Substitutions in a nanobody designed against ClpS

The target was the ATP-dependent Clp protease adapter protein ClpS from Pseudomonadota: MATETHGDVVLEAEKSKLKPPPMFKVILLNDDFTPMDFVVAVLQTFFSMNREQATKIMLKVHMDGAGVCGVYTSDVATAKVEQVVTFARKHEHPLRCVMEET

The starting nanobody, numbered sequentially along its chain, was: QVQLVESGGGLVQAGGSLRLSCAASGFTYPVWRMEWYRQAPGKEREGVALLLAEGHGTRYADSVKGRFTISRDNAKNTVYLQMNSLKPEDTAVYYCNVVSDKTIVEYEEYWGQGTQVTVSA

In silico complex, binder last:
Amino acid sequence: MATETHGDVVLEAEKSKLKPPPMFKVILLNDDFTPMDFVVAVLQTFFSMNREQATKIMLKVHMDGAGVCGVYTSDVATAKVEQVVTFARKHEHPLRCVMEET
Amino acid sequence: QVQLVESGGGLVQAGGSLRLSCAASGFTYPVWRMEWYRQAPGKEREGVALLLAEGHGTRYADSVKGRFTISRDNAKNTVYLQMNSLKPEDTAVYYCNVVSDKTIVEYEEYWGQGTQVTVSA
Repeated sequence: MATETHGDVVLEAEKSKLKPPPMFKVILLNDDFTPMDFVVAVLQTFFSMNREQATKIMLKVHMDGAGVCGVYTSDVATAKVEQVVTFARKHEHPLRCVMEET
Repeated sequence: QVQLVESGGGLVQAGGSLRLSCAASGFTYPVWRMEWYRQAPGKEREGVALLLAEGHGTRYADSVKGRFTISRDNAKNTVYLQMNSLKPEDTAVYYCNVVSDKTIVEYEEYWGQGTQVTVSA
């Protein structure tokens, strides 16, 4: 049986040489039970998309299984993921949101 | 080591019933979500039934509402799919999917190996 871990990325203390901070994609994952209009609402509410933009990303999530909502520093990406998952659970939807270093 | 073991598949005539089981073991964190998916030959995998953490309810695909029931026996750490009034179009490999939460933003997802259900006319 295959297993896959989804979750947080370890924050690194900035210490030695100047490096650009690592950036993270925030990604919505498709499921067969979360309504499409809820996904649009999430994108508009938490990712500052207008309806047209949100609909395009929602369709990409539906058709491709995943859609990138934005790219942020680790702290911002973590906050976005938490907001989305909290909102989805409040509304009893199984919508998943993850972050992935670019 | 996390394991999901599906059982209960088989051959049944249309109108019949089967109960699928997904025995889960080895989880470190509470199970937040259990799903049954199915995949017929040449088709994409589709969600059939969803059981959320206690108090958050169940969901069903329209094609199975009223015929299928998802449930959990916490003592046995097992999830069931009761399938009644089976139709030939329900023929597929059925997969158990489990999501286990570490935190609100960290979770683990696991898939079972699948169990074949064949419904003859």

All structures and binding outcomes described here were computed, and none came from an assay.

Candidate 1. Binder alanine 49 to isoleucine, leucine 50 to tyrosine and tyrosine 110 to leucine probably gave a much weaker binder than the starting design. In CDR2, Leu50 had rested against target Phe33 and Pro94. Framework Ala49 had only grazed target Phe33, and CDR3 Tyr110 had no lasting contact. The variant could not be placed reliably, so no single substitution could be blamed.

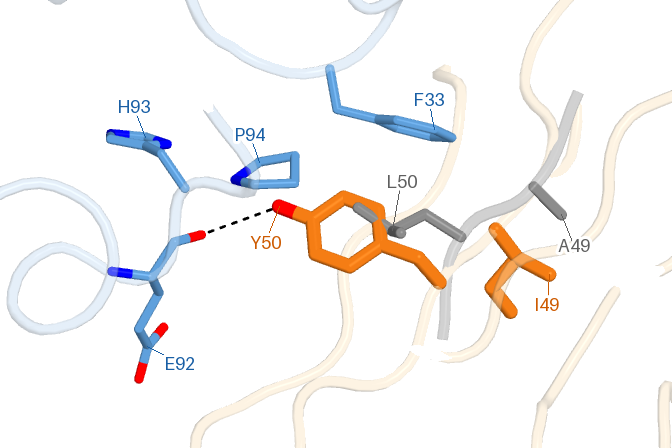
Leucine 50 to tyrosine and alanine 49 to isoleucine near target Phe33, Glu92, His93 and Pro94, with old side chains gray, new ones orange and target residues blue. In every panel, a dashed line is a polar contact in that particular model; the description keeps to bonds found in a majority of the models.

Candidate 2. According to the model, aspartate 101 to proline with tyrosine 110 to alanine, both in CDR3, likely diminished binding greatly. Binder Asp101 had formed a salt bridge with target Arg89, whereas Tyr110 had no regular partner. No dependable pose emerged. Proline lacks the charge and restricts the backbone, either of which may have mattered.

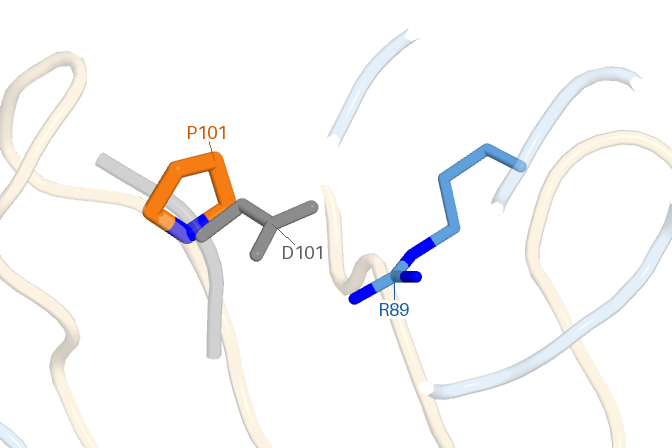
Aspartate 101 to proline beside target Arg89.

Candidate 3. The variant with valine 48 to isoleucine and aspartate 101 to histidine was predicted to be a weaker binder than the starting design. Framework Val48 had only brushed target Phe33. The new pose was uncertain, but largely uncharged histidine is a poor replacement for a carboxylate facing target Arg89. Both replacements of binder Asp101 thus suggested a role for its charge, although neither was isolated.

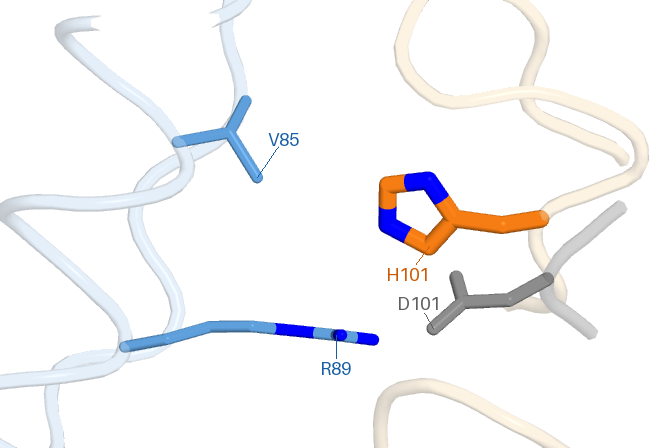
Aspartate 101 to histidine near target Val85 and Arg89.

Candidate 4. Applied to the starting design, isoleucine 104 to tyrosine with valine 105 to asparagine was predicted to be detrimental to binding. These CDR3 residues had lain along a target helix, Ile104 against Glu82 and Val85, and Val105 against Val81 and Glu82. The model found no clear binding position. A bulky ring and a polar amide may have suited this partly hydrophobic surface less well than aliphatic side chains.

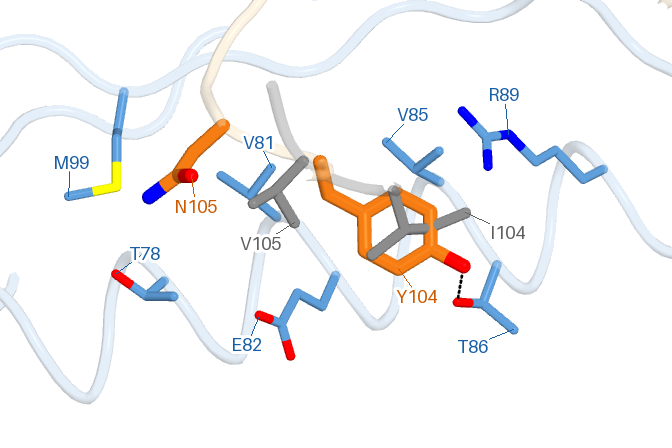
Isoleucine 104 to tyrosine and valine 105 to asparagine near target Val81, Glu82 and Val85.

Candidate 5. With leucine 52 to aspartate and valine 105 to isoleucine, predicted binding was roughly preserved, and the starting design was retained. In CDR2, Asp52 replaced packing against target Glu92 with a close approach of like charges, while Ile105 lost the hold on target Val81 and Glu82. The pose shifted: binder Arg59 gained a hydrogen bond to the target His91 backbone, binder Trp32 left target Arg89, and binder Arg33 lay near target Arg89 instead of Arg96. The rearrangement may have offset the losses.

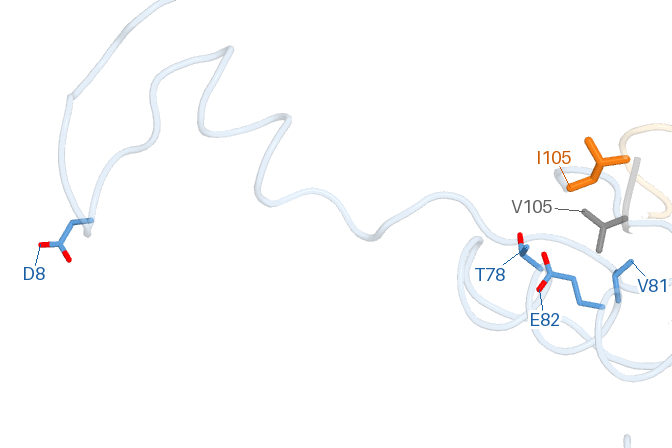
Valine 105 to isoleucine near target Thr78, Val81 and Glu82.

Candidate 6. Glutamate 106 to tyrosine with tyrosine 107 to arginine, both in CDR3, was expected to make the binder less potent than the starting design. Binder Glu106 had no persistent contact, but Tyr107 had packed against target Arg96 and Val98. The variant's placement was unresolved. Exchanging a ring for a positive charge near target Arg96 was a plausible cause.

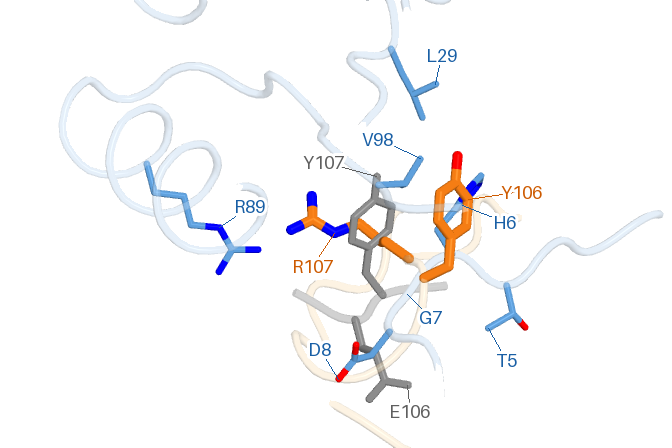
Tyrosine 107 to arginine and glutamate 106 to tyrosine, laid onto the earlier pose, near target Leu29, Arg89 and Val98.

Candidate 7. Versus the starting design, the variant with glutamate 46 to asparagine, valine 48 to tryptophan and glutamate 106 to histidine was probably far weaker in binding. Framework Glu46 and Val48 had made marginal contact with target Asp32 and Phe33, respectively, and Glu106 had none that lasted. No trustworthy complex was obtained, and these slight contacts did not explain the decline.

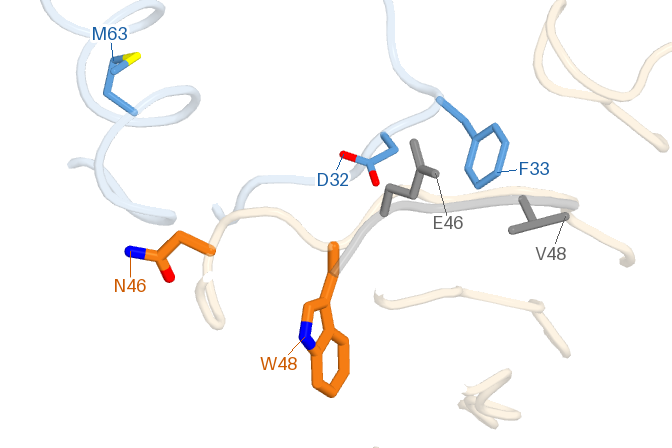
Glutamate 46 to asparagine and valine 48 to tryptophan, laid onto the earlier pose, near target Asp32, Phe33 and Met63.

Candidate 8. The model indicated that leucine 50 to isoleucine, tyrosine 107 to glycine and tyrosine 110 to phenylalanine together likely diminished binding. The pose was again uncertain. Glycine removed the ring that had covered target Arg96 and Val98, and isoleucine changed the shape presented to target Phe33 and Pro94. Either may have cost packing, whereas binder Tyr110 had no stable contact to lose.

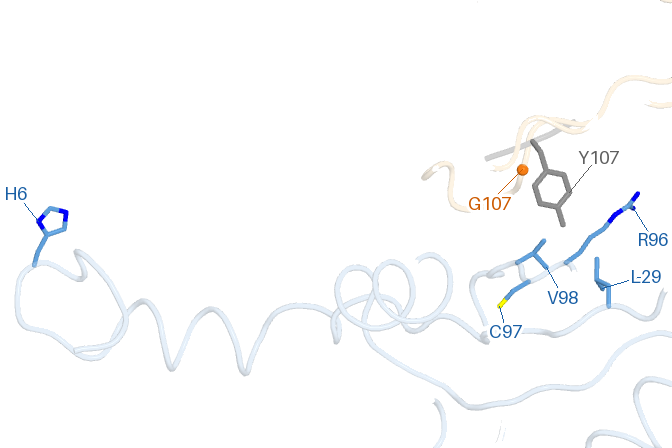
Tyrosine 107 to glycine near target Leu29, Arg96 and Val98.

Candidate 9. Set against the starting design, the variant with glycine 47 to tyrosine and glutamate 108 to serine was a much weaker binder in the model. The backbone of framework Gly47 had hydrogen-bonded to target Asp32, while CDR3 Glu108 had no consistent partner. No reliable pose was found. A large side chain may have obstructed the close approach that the backbone bond required.

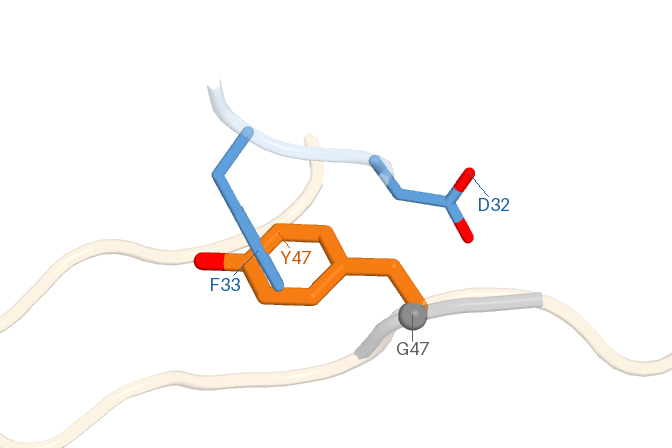
Glycine 47 to tyrosine, laid onto the earlier pose, beside target Asp32 and Phe33.

Candidate 10. Leucine 52 to tyrosine with glutamate 109 to arginine was predicted to be strongly detrimental to binding. Binder Leu52 had leaned on target Glu92, and CDR3 Glu109 had formed a salt bridge with target Arg96. The variant could not be positioned with confidence. The charge reversal may have turned attraction into repulsion, but its effect was inseparable from that of Tyr52.

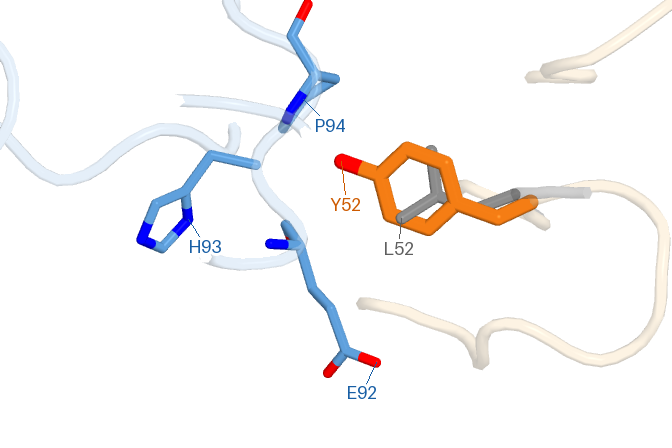
Leucine 52 to tyrosine, laid onto the earlier pose, near target Glu92, His93 and Pro94.

Candidate 11. With glutamate 46 to tyrosine, isoleucine 104 to valine and tyrosine 107 to phenylalanine, predicted binding was enhanced, and all three were carried forward. Binder Tyr46 still only skimmed target Asp32, Val104 kept target Glu82 and Val85, and Phe107 kept target Arg96 and Val98. The unchanged contacts did not explain the gain. Removing an acid near target Asp32 may have helped, while the two conservative substitutions preserved the packing.

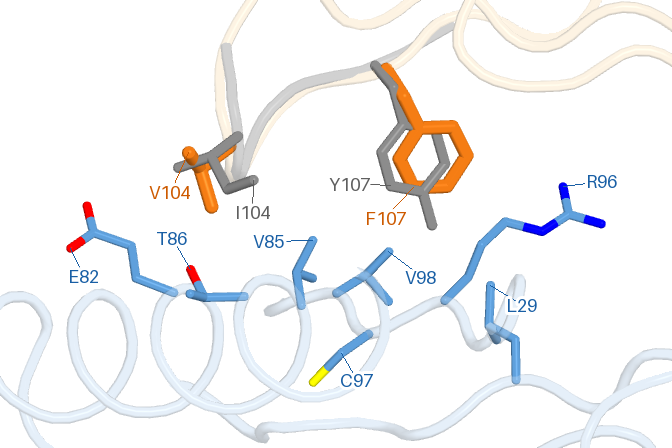
Tyrosine 107 to phenylalanine and isoleucine 104 to valine near target Glu82, Val85, Arg96 and Val98.

Candidate 12. Leucine 52 to phenylalanine with valine 99 to glutamate was expected to make the binder far more potent than the best design so far, and both were kept. Binder Phe52 extended the packing from target Glu92 to His93 and Pro94. In CDR3, Val99 had scarcely reached target Arg96, whereas Glu99 formed salt bridges with both Arg89 and Arg96. The binder Val104 backbone also gained a hydrogen bond to target Arg96. Broader packing and complementary charge could both have contributed.

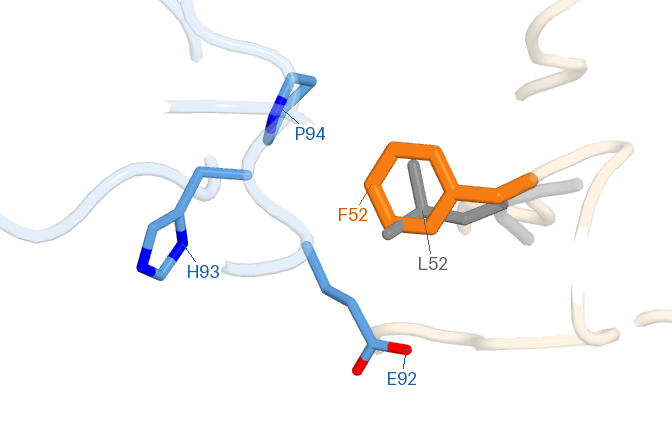
Leucine 52 to phenylalanine against target Glu92, His93 and Pro94.

Candidate 13. The variant with phenylalanine 52 to tryptophan and glutamate 106 to aspartate was probably a weaker binder than the best design so far, and was dropped. Binder Trp52 touched the same target residues, Glu92, His93 and Pro94, and Asp106 remained without a regular partner. Binder Arg33 gained packing against target Pro94. These contacts did not account for the decline, although the larger ring may have fitted less well.

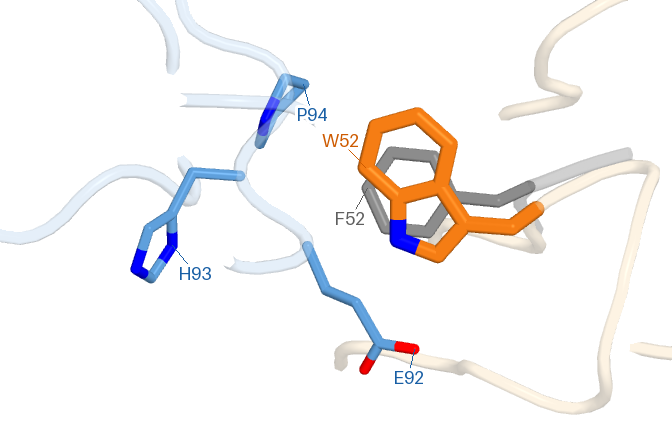
Phenylalanine 52 to tryptophan against target Glu92, His93 and Pro94.

Candidate 14. By the model's estimate, tyrosine 46 to phenylalanine with glutamate 99 to threonine likely diminished binding sharply, and neither was kept. Binder Phe46 retained the marginal contact with target Asp32, but Thr99 replaced the salt bridges to target Arg89 and Arg96 with a hydrogen bond to Arg96. Target Arg96 also lost a salt bridge from binder Asp101 and the bond from the Val104 backbone. Binder Arg33 gained packing and a hydrogen bond at target Pro94 but approached the like-charged Arg96. This suggested that Glu99 had supported a wider polar network.

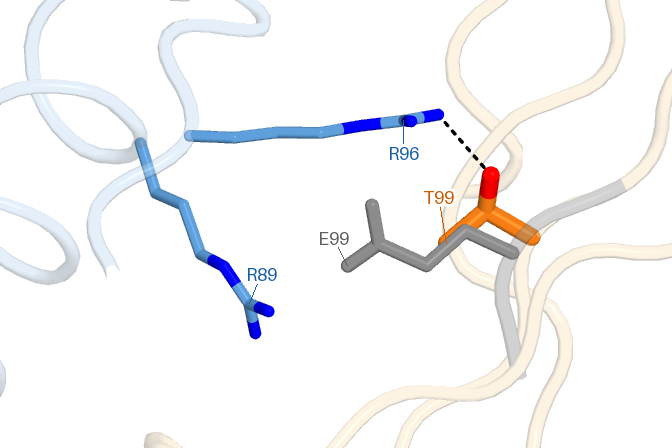
Glutamate 99 to threonine near target Arg89 and Arg96.

Candidate 15. Set against the best design so far, the variant with leucine 50 to tyrosine and valine 105 to leucine was a stronger binder in the model, and both were carried forward. Binder Tyr50 kept target Phe33 and Pro94 and added packing and a hydrogen bond at Glu92, where it reached the backbone. Leu105 kept target Val81 and exchanged Glu82 for the more hydrophobic Met99. Binder Gly57 gained a backbone hydrogen bond to target Glu92, and Phe52 traded target His93 and Pro94 for Arg89. Tyr50 had also appeared in candidate 1, so that loss probably reflected the accompanying substitutions or the earlier background.

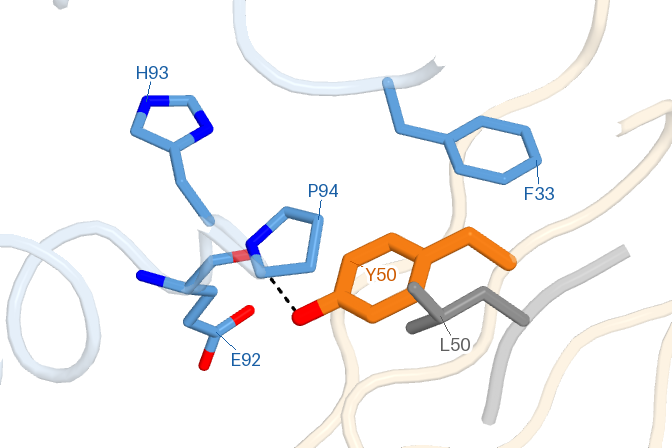
Leucine 50 to tyrosine against target Phe33, Glu92, His93 and Pro94.

Candidate 16. Applied to the best design so far, glycine 47 to leucine with valine 48 to methionine was predicted to be highly detrimental to binding, and was discarded. Binder Gly47 had provided the backbone bond to target Asp32, and Val48 had only brushed target Phe33. No credible pose remained. As in candidate 9, a side chain at binder position 47 may have crowded this target loop.

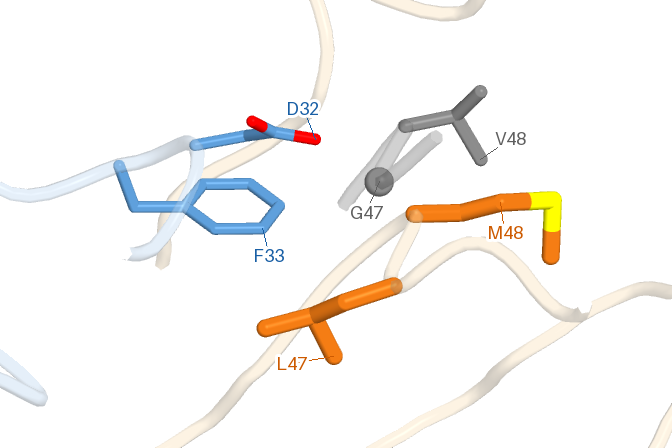
Glycine 47 to leucine and valine 48 to methionine near target Asp32 and Phe33.

Candidate 15 was the best overall, with a confidently modelled interface and far better predicted binding than the starting design. Its sequence was: QVQLVESGGGLVQAGGSLRLSCAASGFTYPVWRMEWYRQAPGKERYGVAYLFAEGHGTRYADSVKGRFTISRDNAKNTVYLQMNSLKPEDTAVYYCNVESDKTVLEFEEYWGQGTQVTVSA

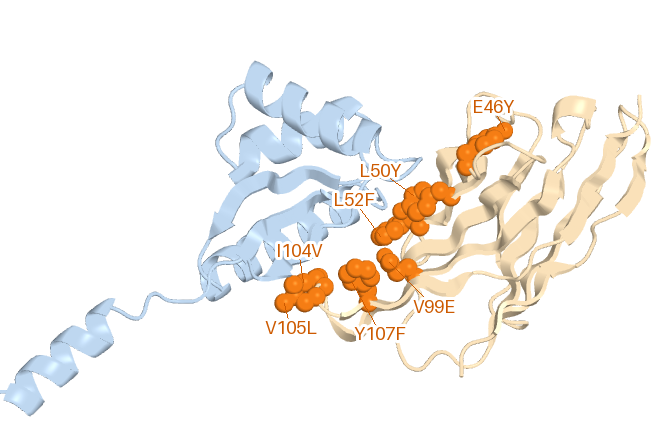
The final complex, with the target pale blue, the binder pale orange and side chains that differ from the start as orange spheres.

The predictions favored acids at binder positions 99 and 101, facing target Arg89 and Arg96. They favored aromatic rings along the target's loops: binder Tyr50 against Phe33, Glu92 and Pro94, with a hydroxyl for hydrogen bonding, and Phe52 against Glu92 and nearby Arg89. Aliphatic binder Val104 and Leu105 suited target Val81, Glu82, Val85 and Met99, while binder Phe107 covered target Arg96 and Val98. Binder Gly47 and Gly57 supplied backbone bonds to target Asp32 and Glu92, and binder Trp32, Glu35 and Arg59 added further packing.

The predictions disfavored adding a side chain at binder position 47, removing the acid at 99 or 101, placing arginine at 107 or 109, and losing the ring at 107. Tryptophan at 52, tyrosine at 104 and asparagine at 105 also fared poorly. Because every candidate combined substitutions, each of these preferences remained an inference.